Substitutions in a minibinder against a CGNR zinc finger protein

A lone tryptophan, set in a loop beside a histidine and a leucine, marks the binding site on the target, a zinc finger CGNR domain-containing protein. The site also takes in helices rich in alanine and leucine and the target's N-terminal segment.

Target sequence: MHLNPYGEDAVKLAADLANRRPADACELTDRCRAAGLVVEGPATPEDLERTGEVLDAWEKVVDTTDEHERAELVNRMLAAAAAYPRMTNHVGTGWHLHYRDAGQPLGGVLFSLIAVGTALHLAGRGVHRLRRCAVTECTTIFADTSRTGRQRYCSPRCANRDAVRRHRARVA

Starting binder, 85 residues: MRVIEFEESVPISGDPDLSPLRLRIRIEFPGDDDTSYRVRIEVRDGDSVETFEFDNPDGSRPLTDFDVLFLAVAPLAAVLRRRLR

Predicted starting complex, target first:
Amino acid sequence: MHLNPYGEDAVKLAADLANRRPADACELTDRCRAAGLVVEGPATPEDLERTGEVLDAWEKVVDTTDEHERAELVNRMLAAAAAYPRMTNHVGTGWHLHYRDAGQPLGGVLFSLIAVGTALHLAGRGVHRLRRCAVTECTTIFADTSRTGRQRYCSPRCANRDAVRRHRARVA
Amino acid sequence: MRVIEFEESVPISGDPDLSPLRLRIRIEFPGDDDTSYRVRIEVRDGDSVETFEFDNPDGSRPLTDFDVLFLAVAPLAAVLRRRLR
Repeated sequence: MHLNPYGEDAVKLAADLANRRPADACELTDRCRAAGLVVEGPATPEDLERTGEVLDAWEKVVDTTDEHERAELVNRMLAAAAAYPRMTNHVGTGWHLHYRDAGQPLGGVLFSLIAVGTALHLAGRGVHRLRRCAVTECTTIFADTSRTGRQRYCSPRCANRDAVRRHRARVA
Repeated sequence: MRVIEFEESVPISGDPDLSPLRLRIRIEFPGDDDTSYRVRIEVRDGDSVETFEFDNPDGSRPLTDFDVLFLAVAPLAAVLRRRLR
């Protein structure tokens, strides 16, 4: 098994959800499960609303360019996430990691994971490793996991699109 | 027994007078599979230390990166509440 504690998976989930907000609680559930999060029961409409609020706050982190302001925003999210309940153990049925025990809805779990994961990703890989694609009309948020930390595009498609435009601009 | 260990400094803010939190995670796998494990998480803020241990000897599923991140929330919460007071 290969574990990566730098928060990459949580930041990628946040970016995925922010880039295309789930239309309903069912879609939220499905996309969290597809990302590898164990979702023991379906999300509620309250989870969808809370997730939207979390992503709104998180996008402010993405869009803040000053390193000190960005770190402060992350610390505010992290402090707020610290108020959520912890894991529980079910006596008599063995120990399981339960994200969504009776008092902790999916929206709260996502808030905690996104806050902690973002803090770890930026601390371990660099404050500038969370940004929007450099293609002017593309607003896609991505986590830069490259060795150099100089990724400018969300995808090879956008990199190619920009290269074609630069070539055409030179010829014109 | 396989052991995975990680340590990271978690920045608090741009305030130069605040030191980063130190997060240390140790994961032990006593068996040959990934379903039984012990996780120890230590969060340090100067002389203040919070620890959290989770033993899963009868596990039904493998440990994931999301599980490890979620386990870190509790000790981070304890340290941050003291620092923010």

All structures and binding effects described here are computed, and none is measured. Each step alters the binder and is compared with the parent sequence, the best design up to that point.

Step 1. Problem: Phenylalanine 66 in the binder's helix nestles among the target's Ala10, Leu37 and Leu113, while alanine 74 has no steady partner. What do phenylalanine 66 to isoleucine and alanine 74 to glutamate do to binding? Solution: They greatly weaken predicted binding. No reliable complex emerges, perhaps because the ring is lost or the new charge is poorly accommodated.

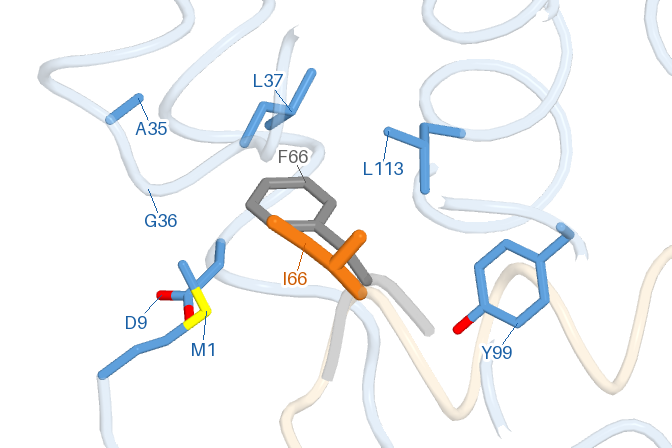
Phenylalanine 66 to isoleucine, with the old side chain gray, the new one orange, and target residues including Leu37 and Leu113 blue. These views use one predicted model apiece and draw its polar contacts as dashes; some don't hold up in repeat predictions, and the text doesn't count them.

Step 2. Problem: Glutamate 8, on the binder's first strand, lies against target Tyr6, and helix alanine 77 against target Ala82. Do glutamate 8 to arginine and alanine 77 to glycine push affinity up or down? Solution: Up, by prediction, and both enter the parent sequence. Arg8 keeps the Tyr6 contact, Gly77 only grazes Ala82, and binder Leu69 and Val73 gain target Val116 and Ala82 respectively. Losing a methyl group may let the helix settle closer, though either substitution could be responsible.

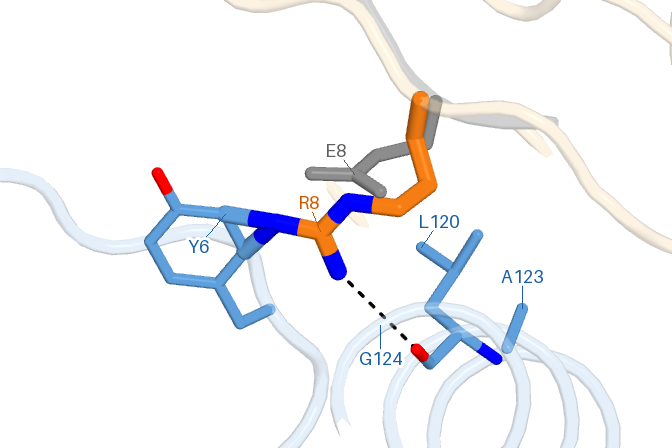
Glutamate 8 to arginine, with target Tyr6, Leu120 and Ala123.

Step 3. Problem: Loop leucine 63 touches target Leu3, and helix leucine 71 touches target Leu97. With leucine 63 to tyrosine and leucine 71 to phenylalanine, is binding stronger or weaker? Solution: Predicted binding is much weaker. The binder cannot be placed with confidence, so one or both rings may be too bulky.

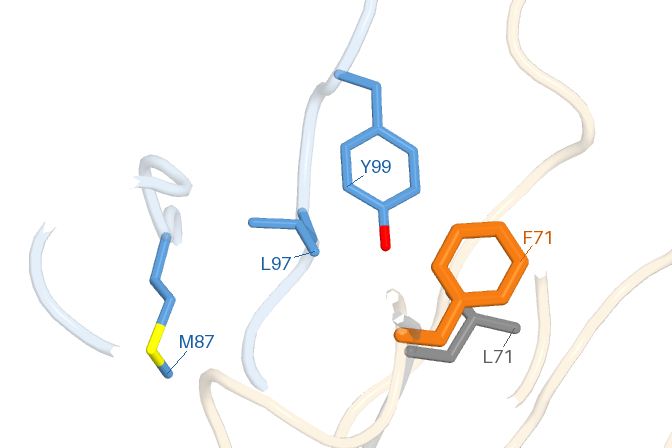
Leucine 71 to phenylalanine, near target Met87, Leu97 and Tyr99.

Step 4. Problem: Strand phenylalanine 52 brushes target Met87, and loop arginine 61 rests on target Val38. Do phenylalanine 52 to leucine and arginine 61 to tyrosine give a binder at least as good as the parent sequence? Solution: Yes, a predicted match, though neither is kept. Leu52 has no steady contact, while Tyr61 meets target His96 and hydrogen bonds to target Arg100 and the Leu97 backbone. These contacts may simply replace those lost.

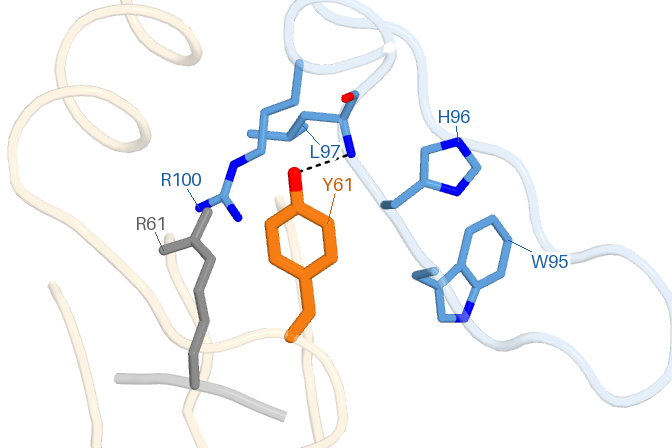
Arginine 61 to tyrosine, old binder overlaid on the new pose, with target His96, Leu97 and Arg100.

Step 5. Problem: Arginine 61 still rests on target Val38, and glycine 77 skims target Ala82. Is arginine 61 to glycine with glycine 77 to leucine an improvement? Solution: No, it is a predicted setback. Gly61 loses contact. Leu77 reaches target Ala81 and Ala82, but binder Val73 leaves Ala82 and binder Phe66 leaves target Leu113. The leucine may prop the helix away, or the glycine may loosen the loop.

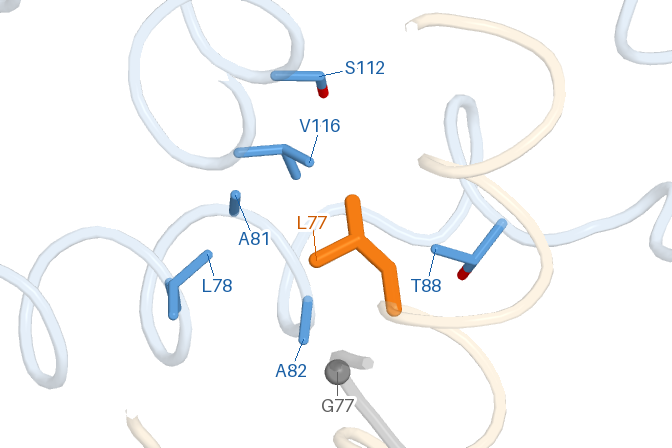
Glycine 77 to leucine, beside target Leu78, Ala81 and Ala82.

Step 6. Problem: In the helix, leucine 69 contacts target Gly7 and Val116, and valine 73 contacts target Ala82, Ser112 and Val116. How do leucine 69 to isoleucine and valine 73 to methionine affect complex formation? Solution: It is predicted to be disfavored. Ile69 trades target Gly7 for Leu113, and Met73 trades target Ala82 for Ala81. Both remain hydrophobic, which suggests that shape matters here.

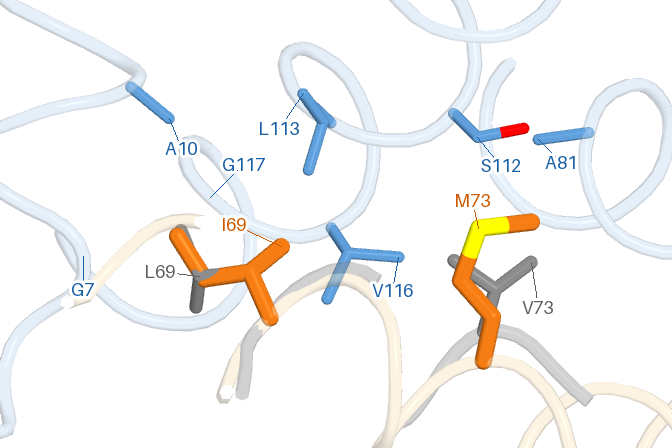
Leucine 69 to isoleucine and valine 73 to methionine, with target Ala81, Leu113 and Val116.

Step 7. Problem: Helix aspartate 65 hydrogen bonds to the target's Asn4 backbone, close to the like charge of target Asp9. Glycine 77 lightly touches target Ala82. What do aspartate 65 to tyrosine and glycine 77 to serine do to binding? Solution: They weaken it in the model. Tyr65 and Ser77 add hydrogen bonds to the target backbone at Gly7 and Leu78, but binder Leu63, Val68 and Leu69 lose contacts along the target's N-terminal segment. That lost packing plausibly outweighs the new bonds.

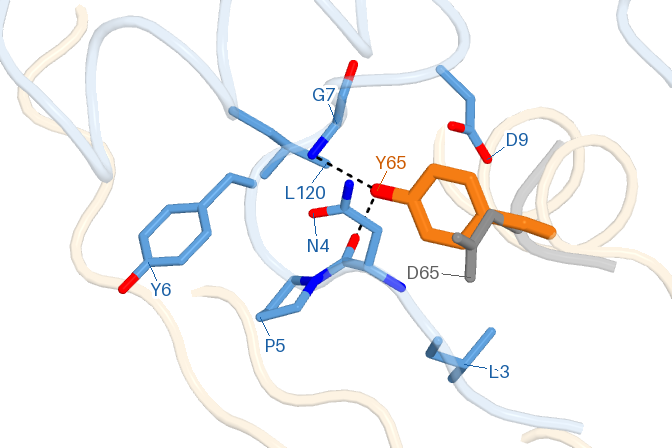
Aspartate 65 to tyrosine, among target Asn4, Gly7 and Asp9.

Step 8. Problem: Strand glutamate 53 has no steady contact, while phenylalanine 66 sits among target Asp9, Leu37 and Leu113. Do glutamate 53 to valine and phenylalanine 66 to tyrosine move affinity up or down? Solution: Neither, it seems from the prediction, and the parent sequence stands. Tyr66 keeps most of the ring's contacts and hydrogen bonds to the backbone of target Asp9 and Ala35, perhaps just repaying the cost of burying a hydroxyl.

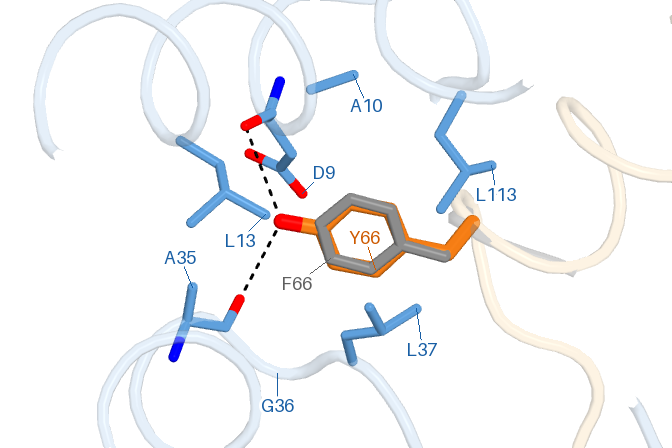
Phenylalanine 66 to tyrosine, with target Asp9, Ala35 and Leu113.

Step 9. Problem: Valine 73 lies against target Ala82, Ser112 and Val116, and leucine 84, at the helix end, grazes target Ala79. Is binding stronger or weaker after valine 73 to phenylalanine and leucine 84 to glutamine? Solution: Weaker, as computed. Phe73 reaches target Leu78, Ala81 and Tyr84, Gln84 has no steady partner, and binder Asp67 loses its backbone hydrogen bond to target Tyr99. As with methionine, extra bulk at 73 may displace the helix.

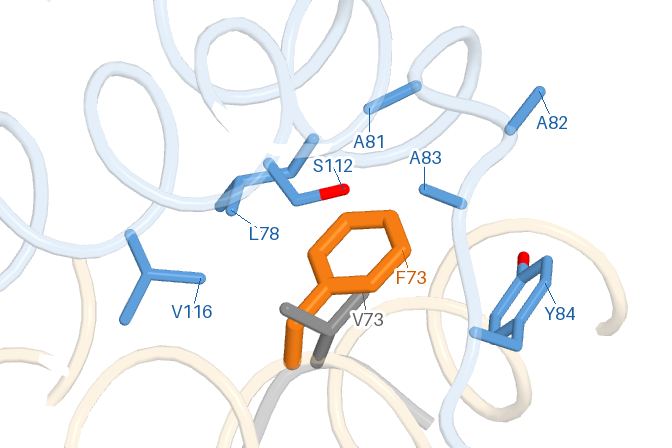
Valine 73 to phenylalanine, facing target Leu78, Ala81 and Tyr84.

Step 10. Problem: Leucine 63 and aspartate 65 both touch target Leu3, and the aspartate also bonds to target Asn4. Does a variant with leucine 63 to glutamate and aspartate 65 to asparagine at least match the parent sequence? Solution: No, it is predicted to fall far short. No dependable pose results. Charge beside Leu3 may cost more than is gained by easing repulsion from target Asp9.

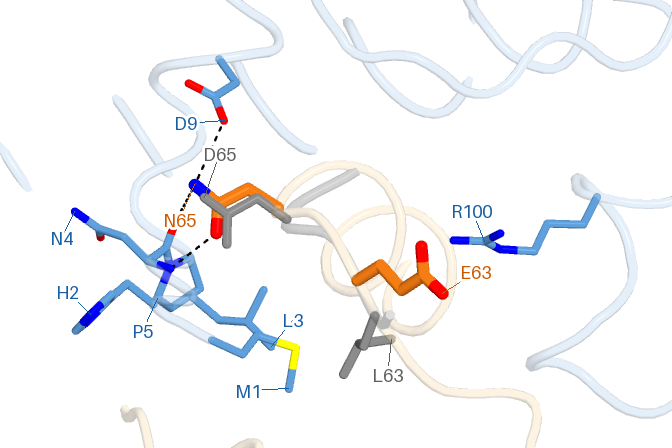
Leucine 63 to glutamate and aspartate 65 to asparagine, near target Leu3, Asn4 and Asp9.

Step 11. Problem: Helix phenylalanine 70 contacts target Met87, Leu97, Tyr99, Val109, Ser112 and Leu113, while alanine 74 has no steady partner. Is phenylalanine 70 to tyrosine with alanine 74 to glutamine an improvement? Solution: Yes, a predicted improvement, and both join the parent sequence. Tyr70 keeps those contacts except Leu97 and Leu113, Gln74 reaches target Arg86, and binder Arg61 hydrogen bonds to the target's Leu97 backbone. Neutral polar groups may suit this region, though the two effects cannot be separated.

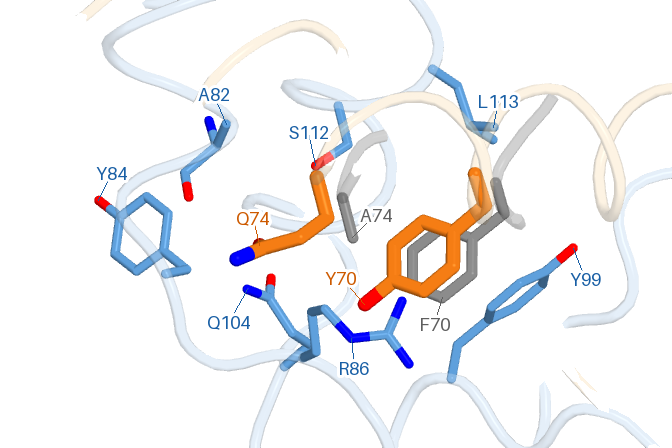
Phenylalanine 70 to tyrosine and alanine 74 to glutamine, with target Arg86, Tyr99 and Ser112.

Step 12. Problem: Arginine 61 now engages target Val38, His96 and Leu97, and leucine 63 brushes target Met1 and Leu3. How do arginine 61 to serine and leucine 63 to tryptophan affect complex formation? Solution: It is predicted to be strongly disfavored. Trp63 lies against Met1 and Leu3, but Ser61 merely skims target Arg100. Serine, like glycine, may lack the necessary reach, and the tryptophan may strain the loop.

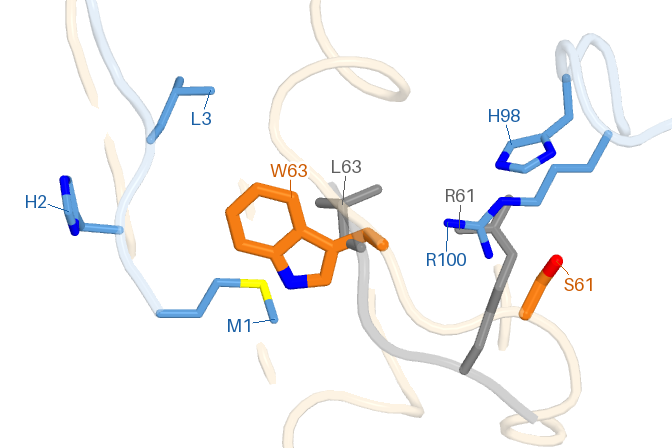
Arginine 61 to serine and leucine 63 to tryptophan, in overlay, with target Met1, Leu3 and Arg100.

Step 13. Problem: On the strands, valine 10 just reaches target Ala119, Leu120 and Ala123, and asparagine 56 rests on target Trp95. What do valine 10 to methionine and asparagine 56 to leucine do to binding? Solution: They are expected to weaken it. Met10 meets the same partners more fully, but Leu56 leaves Trp95, and binder Ser60 and Arg61 lose hydrogen bonds to target His96 and Leu97. Releasing that target loop probably dominates.

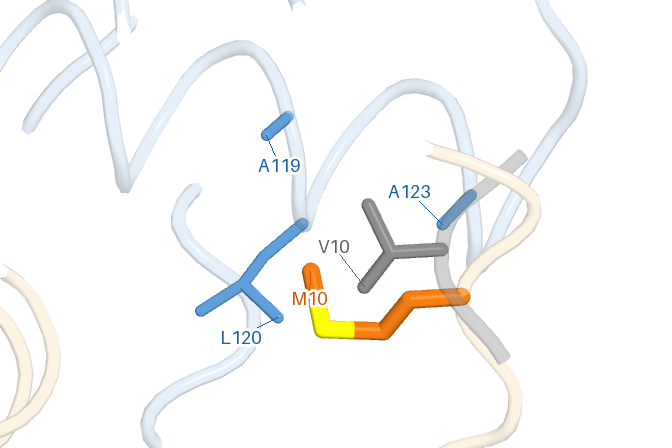
Valine 10 to methionine, beside target Ala119, Leu120 and Ala123.

Step 14. Problem: Also on the strands, phenylalanine 29 contacts target Met1, and tyrosine 37 grazes target Leu97. Do phenylalanine 29 to isoleucine and tyrosine 37 to histidine send affinity up or down? Solution: Down, in the prediction. Ile29 retains Met1, His37 loses contact, and the hydrogen bonds from binder Ser60 and Arg61 disappear again. The original rings may help support the binder's contact surface.

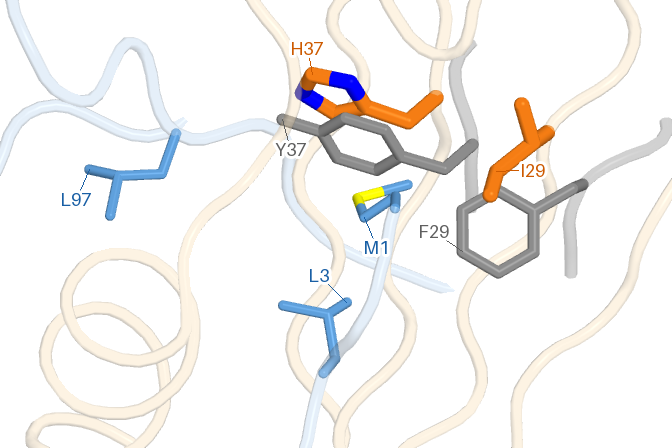
Phenylalanine 29 to isoleucine and tyrosine 37 to histidine, with target Met1, Leu3 and Leu97.

Step 15. Problem: Tyrosine 70 touches target Met87, Tyr99, Val109 and Ser112, and glycine 77 skims target Leu78, Ala79 and Ala82. Is binding stronger or weaker with tyrosine 70 to valine and glycine 77 to phenylalanine? Solution: Modelled binding is weaker. The binder shifts, with Val70 on target Ser112 and Leu113, and Phe77 on Ala79 and Ala82. A gap at 70 and bulk at 77 could each unseat the helix.

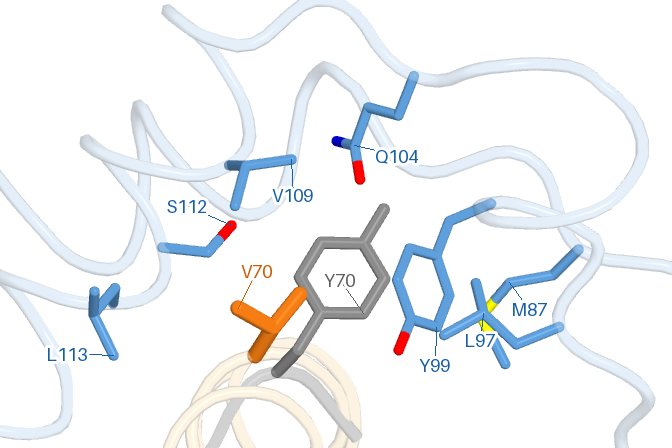
Tyrosine 70 to valine, among target Met87, Tyr99, Ser112 and Leu113.

Step 16. Problem: Phenylalanine 29 touches target Met1, and phenylalanine 66 occupies the pocket by target Leu37 and Leu113. Do phenylalanine 29 to glutamate and phenylalanine 66 to arginine leave the binder at least as good as the parent sequence? Solution: No, predicted binding falls far below it. No credible complex forms, probably because charged groups suit these nonpolar partners poorly.

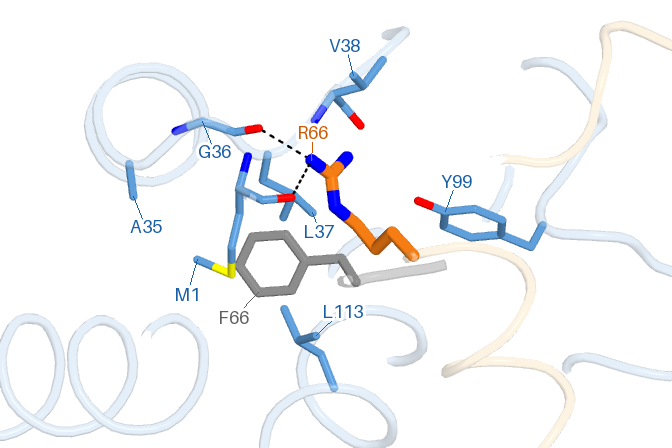
Phenylalanine 66 to arginine, near target Gly36, Leu37 and Leu113.

Step 17. Problem: Phenylalanine 52 now has no steady target contact, and loop aspartate 58 hydrogen bonds, backbone to backbone, with target Trp95. Is phenylalanine 52 to alanine with aspartate 58 to threonine an improvement? Solution: No, the prediction worsens. Thr58 only brushes target Leu97, and the hydrogen bonds from binder positions 58, 60 and 61 are lost. Threonine may reshape the loop, or alanine may hollow the binder's core.

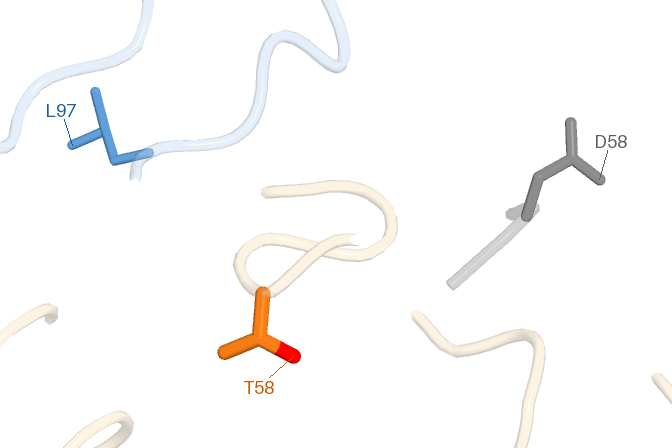
Aspartate 58 to threonine, in overlay, beside target Leu97.

Step 18. Problem: Tyrosine 70 sits by target Met87 and Tyr99, and helix leucine 76 rests on target Leu78. How do tyrosine 70 to valine and leucine 76 to asparagine affect complex formation? Solution: It is predicted to be heavily disfavored. There is no trustworthy pose to explain why, but losing hydrophobic surface at two places on the helix is a likely cause.

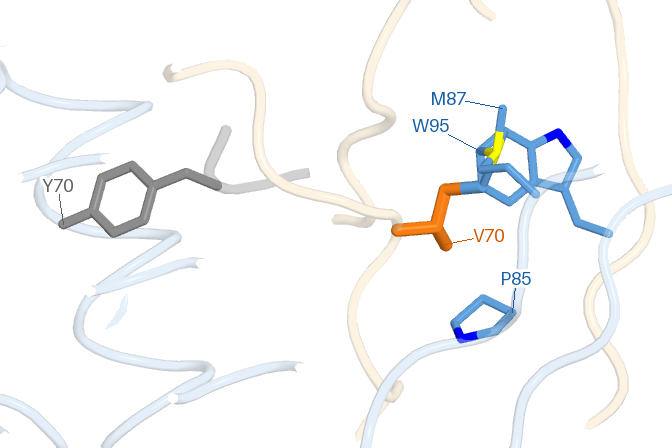
Tyrosine 70 to valine, in overlay, with target Pro85, Met87 and Trp95.

The best design comes from step 11 and is predicted to bind far better than the start, with a confidently modelled interface. It carries glutamate 8 to arginine, phenylalanine 70 to tyrosine, alanine 74 to glutamine and alanine 77 to glycine.

Final sequence: MRVIEFERSVPISGDPDLSPLRLRIRIEFPGDDDTSYRVRIEVRDGDSVETFEFDNPDGSRPLTDFDVLYLAVQPLGAVLRRRLR

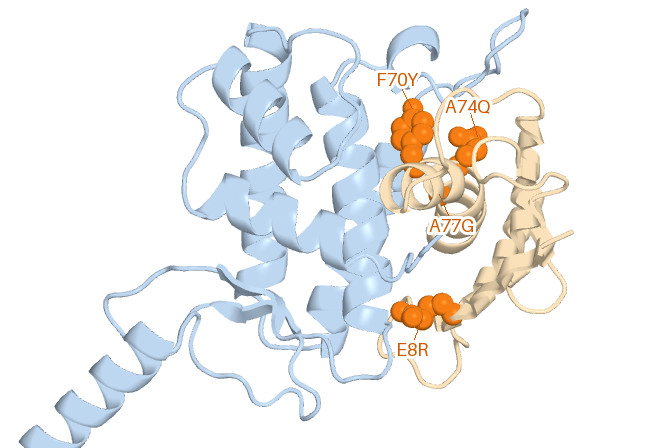
The final complex, with the target pale blue, the binder pale orange, and side chains that differ from the start as orange spheres.

The predictions favor a closely fitted binder helix, although paired substitutions make each preference an inference. Position 66 suits phenylalanine or tyrosine against target Leu37 and Leu113, and position 70 suits an aromatic ring against target Met87 and Tyr99. Around these rings, the favored binder keeps Asp65 and Asp67 for hydrogen bonds, leucines at 69, 71 and 76, a compact valine at 73, neutral glutamine at 74 and glycine at 77.

Beyond the helix, the predictions favor binder Arg8 spanning target Tyr6 and Ala123, leucine at binder position 63, and binder Asn56, Asp58, Ser60 and Arg61 holding the target's Trp95 loop. They argue against charge at the binder's hydrophobic contacts, added bulk at 63, 73 or 77, and short side chains at 61 or 70. New local contacts appear to be worth little when the surrounding interface loosens to make room for them.